# Designing a minibinder against a polymerase nucleotidyl transferase domain-containing protein

The target is a polymerase nucleotidyl transferase domain-containing protein.

Target sequence: MFQDFVEELKQLNLPMGEYAIFGSGPLAVRGVRESQDIDLVVKDGLWQELSQKYAPEGRRIYVGNVEIYADWSPWTDTGFLVDSAEIIEGMPYVRLEYVQEWKAYLSRDKDKADLKLIEKYLSEGGR

Starting binder: GRRRRKRREARRQVTEARRRELFADFATFVYRRRAARQGPARVSLGEVLAEARDWLEAQLLIN

Predicted complex (target, then binder):
Amino acid sequence: MFQDFVEELKQLNLPMGEYAIFGSGPLAVRGVRESQDIDLVVKDGLWQELSQKYAPEGRRIYVGNVEIYADWSPWTDTGFLVDSAEIIEGMPYVRLEYVQEWKAYLSRDKDKADLKLIEKYLSEGGR
Amino acid sequence: GRRRRKRREARRQVTEARRRELFADFATFVYRRRAARQGPARVSLGEVLAEARDWLEAQLLIN
């Protein structure tokens, strides 16, 4: 269950304001669909701290089911995504509209499917 | 294992044409960022392309 991954993330005691839950997490917390992990985007300072504690694998850090990604995208400012994050049940999530933009940009088959699910959720009064 | 399987699944969910478009965008972004940090004369094209490949792969793995 996604909430088990949220509890796993809480145990890392990461500083508020330095990360946000990204990927499918904003969908999972809304019940739009389940997720099999929890993805984070983190600011550079936190990335540097985590890189000293956990050995990075390429541009990613894995801590159990928590997957951590640094700032790297031509259309994304990670600081902006984190600073604009919304707090849902005490945890910071990248805003759904930016997740939609990201999925439209990547256009994986799973992203196209997720966009349809998000559109349905919103059309039914979801937030 | 799981990470290797996850990478394969991500690759199969993006067309080759889209992958090339994304890679070009990422390479441009990496080049501009390196040029801004260290000056354009010190930027290695090979390093730009390798870094872009790593970042694109990371993006495709995000659930």
């Amino acid at each position: 269950m996604f909430q088990d991954f949220v509890e796993e993330l809480k145990q890392l005691n990461l500083p508020m304001g330095e990360y946000a839950i990204f990927g499918s997490g904003p969908l999972a917390v809304r019940g739009v669909r389940e997720s099999q992990d929890i993805d984070l985007v983190v600011k550079d300072g936190l990335w540097q701290e985590l890189s000293q504690k956990y050995a990075p694998e390429g541009r990613r850090i894995y801590v159990g089911n928590v997957e951590i990604y640094a700032d790297w995208s031509p259309w994304t400012d990670t600081g902006f995504l984190v600073d604009s994050a919304e707090i849902i049940e005490g945890m910071p999530y990248v805003r759904l509209e930016y997740v939609q933009e990201w999925k439209a940009y990547l256009s994986r088959d799973k992203d196209k499917a997720d966009l349809k699910l998000i559109e349905k959720y919103l059309s039914e009064g979801g937030r | 294992g799981r990470r290797r399987r996850k990478r394969r699944e991500a690759r199969r969910q993006v067309t080759e044409a889209r992958r090339r478009e994304l890679f070009a965008d990422f390479a441009t972004f990496v080049y501009r960022r390196r040029a801004a940090r260290q000056g354009p004369a010190r930027v290695s094209l090979g390093e730009v392309l390798a870094e872009a490949r790593d970042w694109l792969e990371a993006q495709l793995l995000i659930n």

All structures and binding outcomes here are computed predictions, not measurements.

## Mutant 1

Should L22Y/N63S be avoided?

Yes, predicted binding drops sharply, so the starting design stays. The binder's Asn63 hydrogen-bonds to target Ser24, Ser35, Asp37, Asp39 and Lys110; the shorter serine gives up Ser35 and Lys110 while adding Arg33. Binder Tyr22 lies against target Tyr105 and Leu106, as leucine does, and adds a hydrogen bond. Either swap could be responsible.

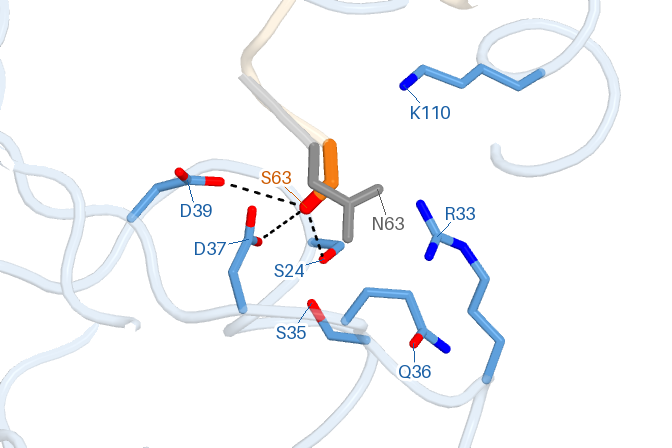
N63S, with the old side chain in gray, the new one in orange, and target residues including Ser24, Ser35, Asp37 and Lys110 in blue. Each close-up shows one of several predicted models, with close polar atoms joined by dashes; only those that persist from model to model count as bonds in the text.

## Mutant 2

Might you tell me whether L60Q/R2L makes this a weaker binder?

Yes, it is predicted to be weaker. The binder's Leu60 rests against target Arg108; glutamine keeps the backbone hydrogen bond there but loses the packing. Binder position 2 has no lasting contact either way, so the likelier cause is the loss of a nonpolar partner for the arginine's carbon chain.

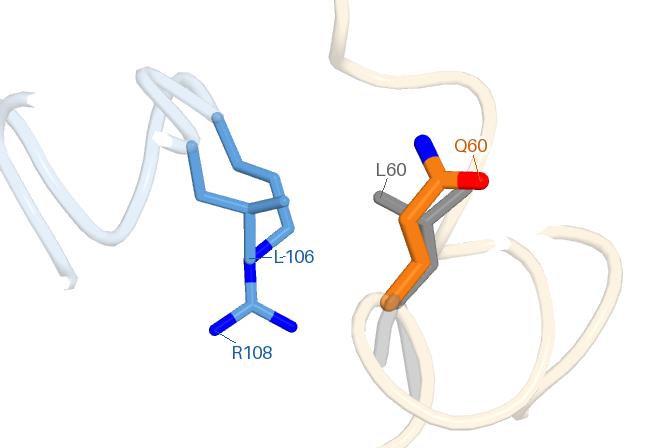
L60Q beside target Leu106 and Arg108.

## Mutant 3

Claim: E51R/L61I binds better than the best design so far. Agree or disagree?

Disagree; modelled binding is worse. Binder Arg51 gains a salt bridge to target Asp71 but brings positive charge close to target Arg59. The binder's Leu61 leans on target Arg60, which isoleucine only grazes. Repulsion and looser packing may together outweigh the new bridge.

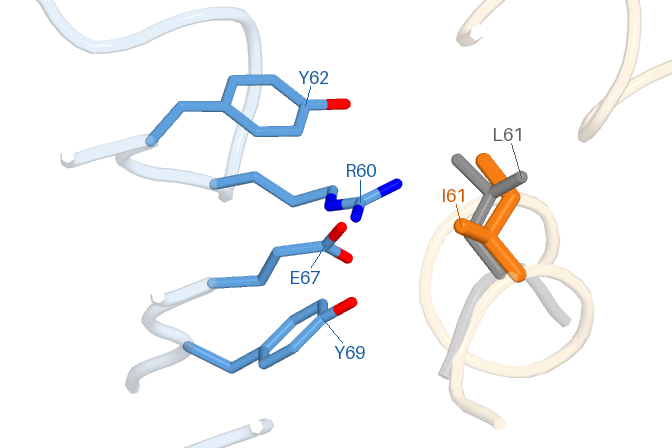
L61I near target Arg60, Tyr62, Glu67 and Tyr69.

## Mutant 4

Tell me plainly: does F26V/E51D help or harm binding?

It harms predicted binding. Phe26, on the binder's second helix, covers target Trp72 and Pro74, whereas the smaller valine hardly reaches the proline. Binder Asp51 forms a salt bridge with target Arg59, which glutamate only brushes, but this apparently cannot repay the lost hydrophobic contact.

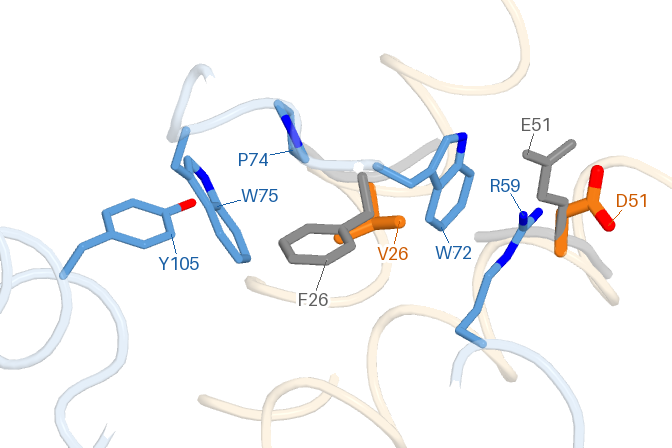
F26V/E51D with target Arg59, Trp72, Pro74, Trp75 and Tyr105.

## Mutant 5

Should K6R/L22F be avoided?

Yes, computed binding falls steeply. Binder Arg6 preserves lysine's salt bridges to target Asp37 and Glu67, and binder Phe22 still meets target Tyr105 and Leu106. Elsewhere, binder Gln13 loses its backbone bond to target Asp109, and binder Phe29 leaves target Ser73. Both losses also accompany Tyr22 in mutant 1, suggesting that a ring here disturbs how the binder sits.

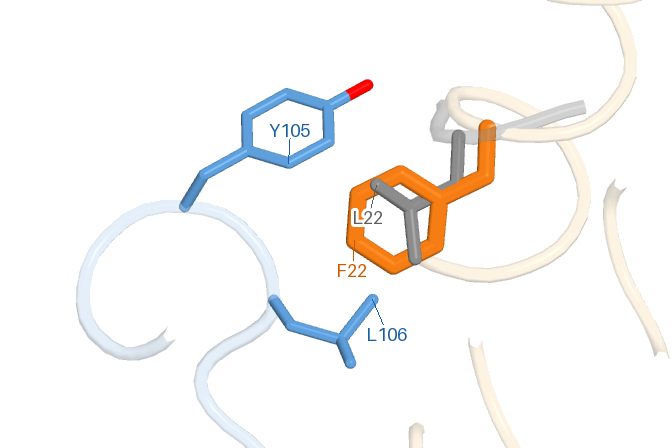
L22F against target Tyr105 and Leu106.

## Mutant 6

Could you say whether D25Q/W55M weakens the binder?

It is predicted to be about equivalent, so the starting design stays. Binder Gln25 keeps aspartate's hydrogen bond to target Tyr105 and adds some packing. On the binder's third helix, Met55 touches target Arg59 and Trp72 just as tryptophan does. Each replacement seems able to do its predecessor's job.

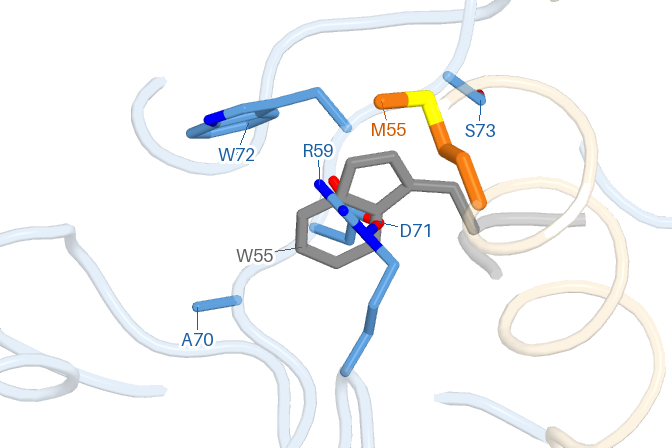
W55M among target Arg59, Asp71, Trp72 and Ser73.

## Mutant 7

Claim: F26K/I62W improves on the best design so far. Agree or disagree?

Disagree; predicted binding is far worse, and no reliable bound arrangement emerges. The binder's Ile62 occupies a pocket lined by target Phe22, Asp39, Tyr69, Trp72 and Trp102, where tryptophan may not fit. Binder Lys26 also puts a charge where phenylalanine meets target Trp72 and Pro74. Both explanations rest on the old contacts alone.

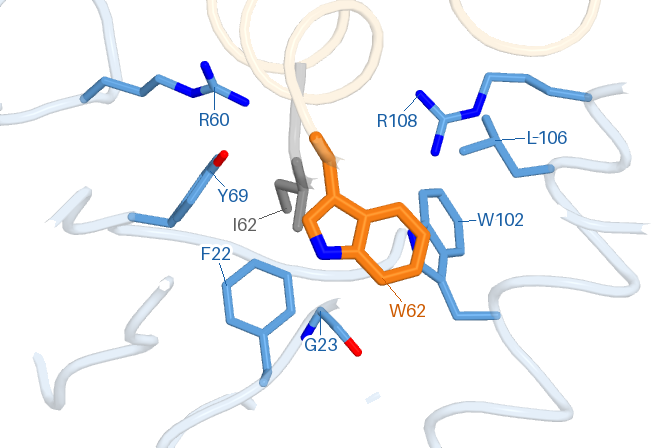
I62W with target residues including Phe22, Tyr69 and Trp102.

## Mutant 8

Should I62Y/N63L be avoided?

No, it boosts predicted binding and becomes the best design so far. The binder shifts, and its Leu63 trades asparagine's polar network for the pocket that Ile62 vacates: target Phe22, Asp39, Tyr69, Trp72 and Trp102. Binder Tyr62 settles against target Arg60 and Tyr69, keeping the backbone bond to Arg108.

The aromatic pocket thus retains an aliphatic occupant, now with a ring alongside. That plausibly outweighs losing binder Lys6's salt bridges, though neither swap can be credited alone.

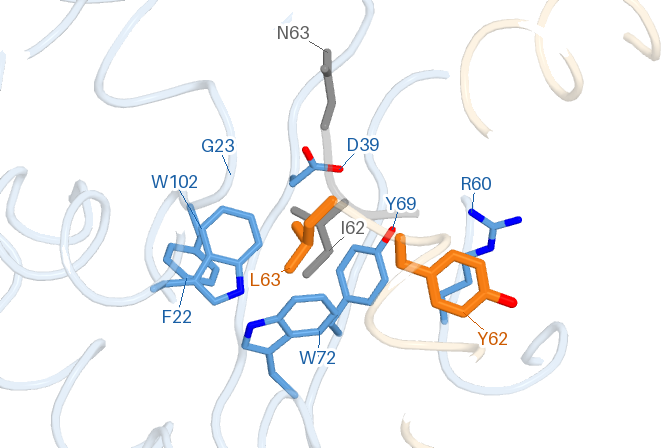
I62Y/N63L amid target Phe22, Asp39, Arg60, Tyr69, Trp72 and Trp102.

## Mutant 9

I wonder, does adding R18I/L22D to this new design make it a weaker binder?

Yes, much weaker in the prediction, with no dependable placement on the target. The binder's Arg18 hydrogen-bonds to the backbone of target Tyr105, which an isoleucine side chain cannot do. Binder Asp22 substitutes a charge for the leucine resting on that same tyrosine. Either could unseat the second helix.

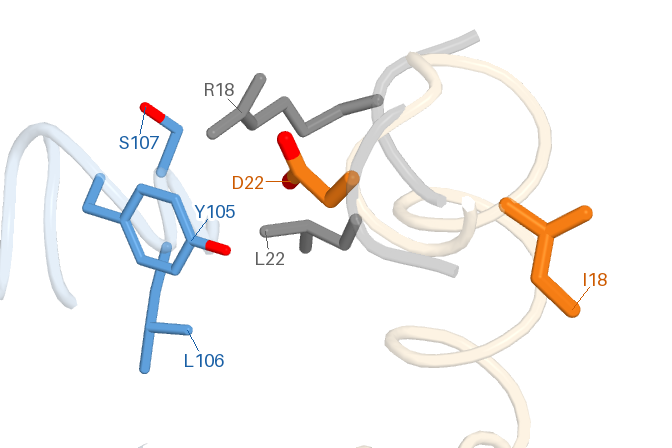
R18I/L22D laid onto the earlier design's pose, beside target Tyr105, Leu106 and Ser107.

## Mutant 10

Claim: W55A/L63M is a better binder than the best design so far. Agree or disagree?

Disagree; it is expected to bind worse. Binder Met63 stays among the pocket's rings but lacks leucine's contact with target Asp39 and its backbone bond to Lys110. Binder Ala55 still touches target Arg59, though it offers much less surface than tryptophan. Binder Tyr62 also loses its bond to target Arg108, hinting at a less securely seated tail.

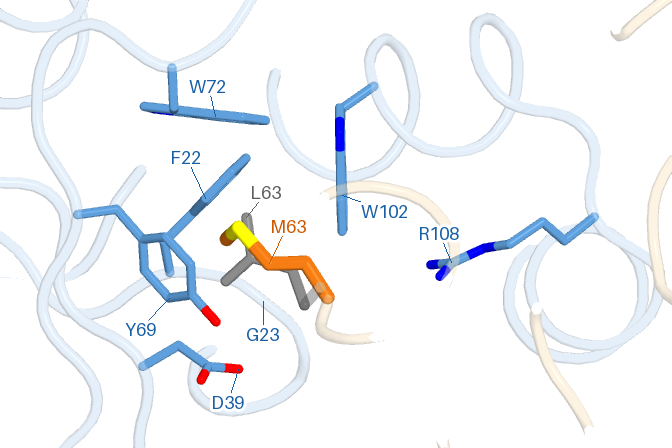
L63M surrounded by target Phe22, Asp39, Tyr69, Trp72 and Trp102.

## Mutant 11

Plainly put, does R8D/F29V help or harm?

It greatly harms modelled binding. Binder Val29 keeps phenylalanine's contact with target Pro74 and adds Trp75, yet binder Leu63 pulls away from target Phe22, Asp39 and Tyr69. The smaller side chain may let the binder tilt. Binder position 8 makes no persistent contact, although its charge reversal could also matter.

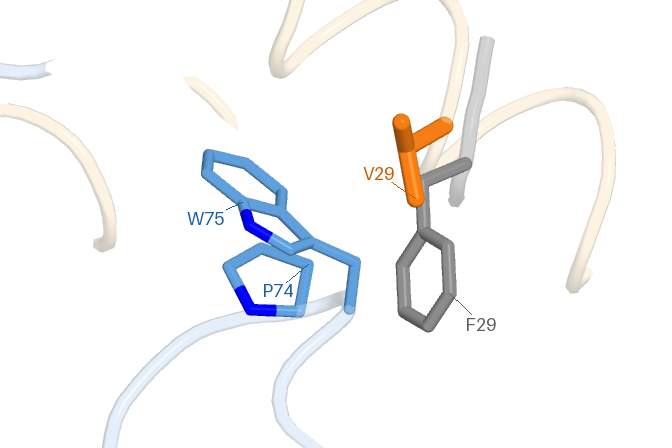
F29V next to target Pro74 and Trp75.

## Mutant 12

Should R8K/D25F be avoided?

Yes, predicted binding drops a long way. The binder's Asp25 hydrogen-bonds to target Tyr105, while phenylalanine merely skims it. The binder moves, and its Leu63 loses the backbone bond to target Lys110. Since R8K preserves charge at a position without steady contact, the lost polar partner is the likelier cause.

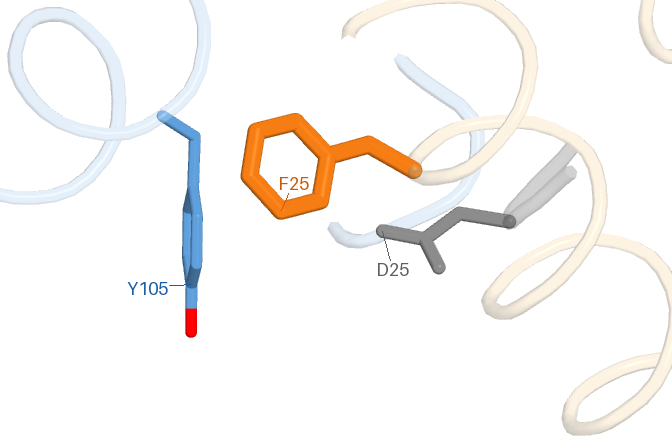
D25F beside target Tyr105.

## Mutant 13

Might you tell me whether L60Y/L63Y weakens binding?

Yes, computed binding is far weaker. Binder Tyr63 has no stable hold on the pocket that leucine fills, and binder Tyr60 scarcely meets target Arg108, losing leucine's packing and backbone bond. As the binder shifts, its Tyr62 also leaves target Arg60, Tyr69 and Arg108. The new rings are probably too bulky at one or both sites.

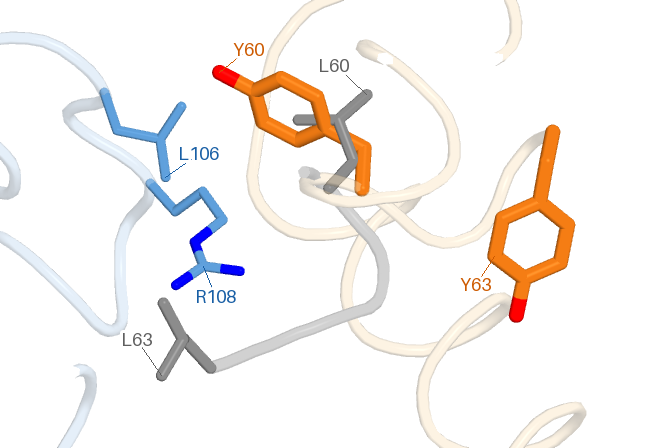
L60Y/L63Y, with the old binder laid onto the new pose, near target Leu106 and Arg108.

## Mutant 14

Claim: R18L/F26Y outperforms the best design so far. Agree or disagree?

Disagree; it is predicted to bind much worse, and its position on the target is uncertain. Binder Leu18 cannot reproduce arginine's hydrogen bond to the target's Tyr105 backbone. Binder Tyr26 adds a hydroxyl to a ring that sits on target Pro74, perhaps without a partner for it. The two effects cannot be separated.

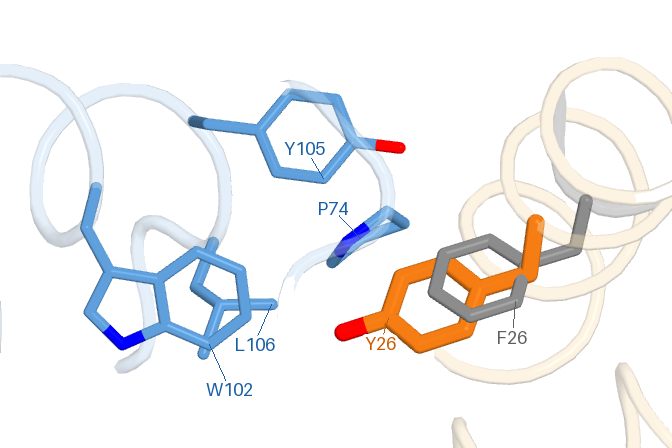
F26Y with target Pro74, Trp102, Tyr105 and Leu106.

## Mutant 15

Tell me plainly: does R12L/L22I help or harm?

It harms predicted binding severely. The binder's Arg12 lies along target Lys110, despite the like charges of that lysine and Arg108; leucine loses the contact. Binder Ile22 keeps target Tyr105 and adds Leu106, but binder Tyr62 loses its backbone bond to target Arg108. Leucine's particular shape may matter at position 22, though removing Arg12 could equally explain the drop.

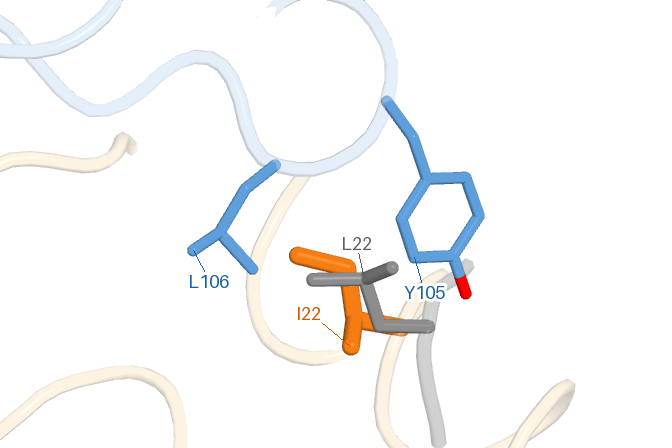
L22I against target Tyr105 and Leu106.

## Mutant 16

Should Q13E/Q59I be avoided?

Yes, expected binding drops. Binder Glu13 retains the backbone bond to target Asp109. Binder Gln59 touches target Trp72 and Ser73 and bonds through its backbone to Arg108; isoleucine instead meets Tyr69, Trp72, Trp102 and Leu106. That added packing does not explain a decline, but the lost bond, or a negative charge near Asp109, might.

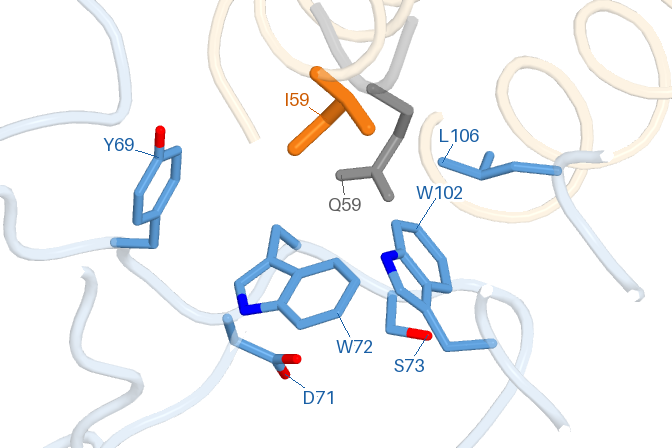
Q59I among target Tyr69, Trp72, Ser73, Trp102 and Leu106.

## Mutant 17

Could you tell me whether Q13T/Q59M makes a weaker binder?

Not weaker; it is predicted to be stronger, in fact, and becomes the best design so far. Binder Thr13 keeps the backbone pairing with target Asp109 and adds a further hydrogen bond to it. Binder Met59 trades glutamine's contacts with target Ser73 and Arg108 for Pro74 and Trp102, while keeping Trp72.

A small hydroxyl plausibly suits the aspartate, and a flexible nonpolar chain the tryptophans. Either swap or both may supply the gain.

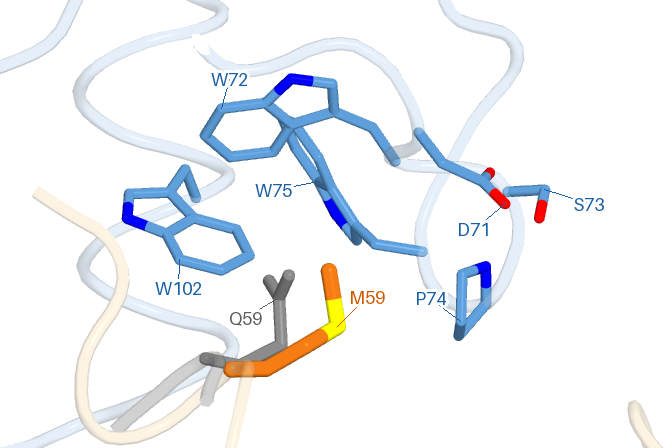
Q59M with target residues including Trp72, Pro74 and Trp102.

## Mutant 18

Claim: adding R18Q/L61R improves this new design. Agree or disagree?

Disagree; modelled binding is far worse. Binder Gln18 loses arginine's bond to the target's Tyr105 backbone and only brushes Ser107, probably because it is too short. Binder position 61 makes glancing contact before and after, though arginine there brings positive charge toward target Arg108 and may contribute.

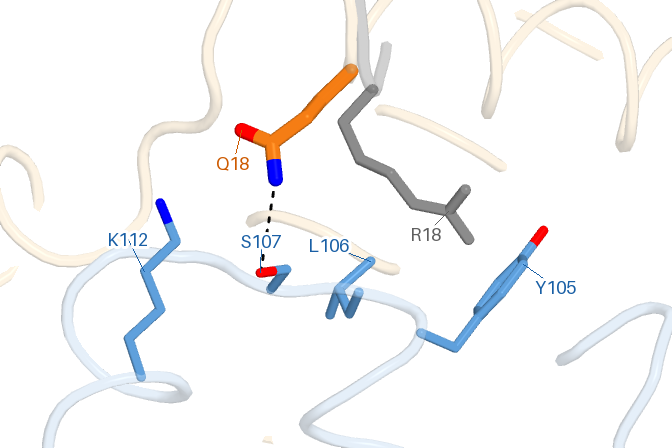
R18Q near target Tyr105, Leu106, Ser107 and Lys112.

## Mutant 19

In plain terms, does R11Q/F29D help or harm?

It harms predicted binding by a wide margin. Binder Gln11 keeps a backbone bond to target Lys110 but loses arginine's packing there and its bond to Asp109. Binder Asp29 loses phenylalanine's contact with target Ser73 and sets a charge against nonpolar Pro74. Both changes plausibly loosen the interface.

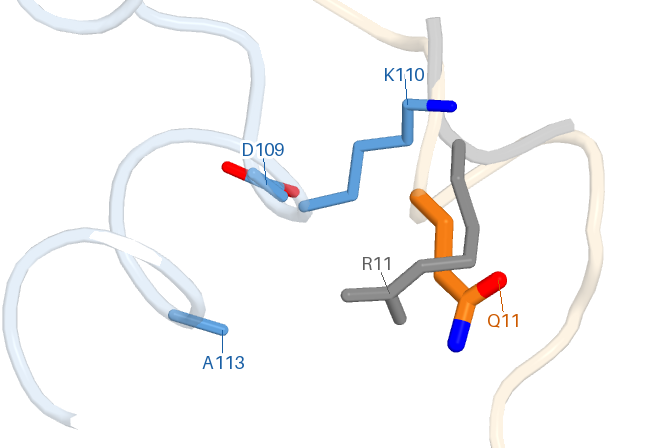
R11Q beside target Asp109, Lys110 and Ala113.

## What the target wants

The best design overall is mutant 17, which carries Q13T/Q59M/I62Y/N63L relative to the start.

Final binder: GRRRRKRREARRTVTEARRRELFADFATFVYRRRAARQGPARVSLGEVLAEARDWLEAMLLYL

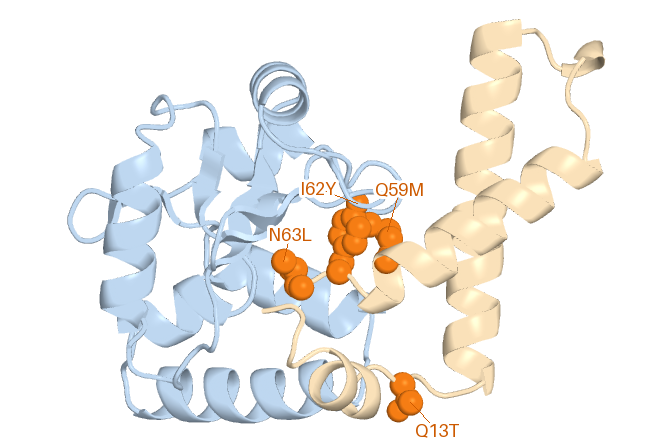
The whole final complex, with the target in pale blue, the binder in pale orange and side chains that differ from the start as orange spheres.

Because every mutant pairs two swaps, preferences at single positions are inferences. The predictions favor leucine at binder position 63, in the pocket of target Phe22, Tyr69, Trp72 and Trp102, supported by binder Tyr62 and Met59. They also favor binder Leu60 against target Arg108, and binder Arg11, Arg12 and Thr13 along the target stretch from Arg108 to Lys110.

On the binder's second helix, they favor a long hydrogen-bond donor at 18, leucine at 22 and a polar partner at 25, all engaging target Tyr105. Phenylalanines at binder positions 26 and 29 cover target Pro74. Binder position 55 appears to accept tryptophan or methionine, at least in the starting design.

The predictions disfavor charges at binder positions 22, 26 and 29, shrinking either phenylalanine, shortening Arg18, and aromatic rings at 22, 25, 60 or 63. They favor well-fitted nonpolar side chains and a securely seated tail, whose loss an extra salt bridge does not appear to repay.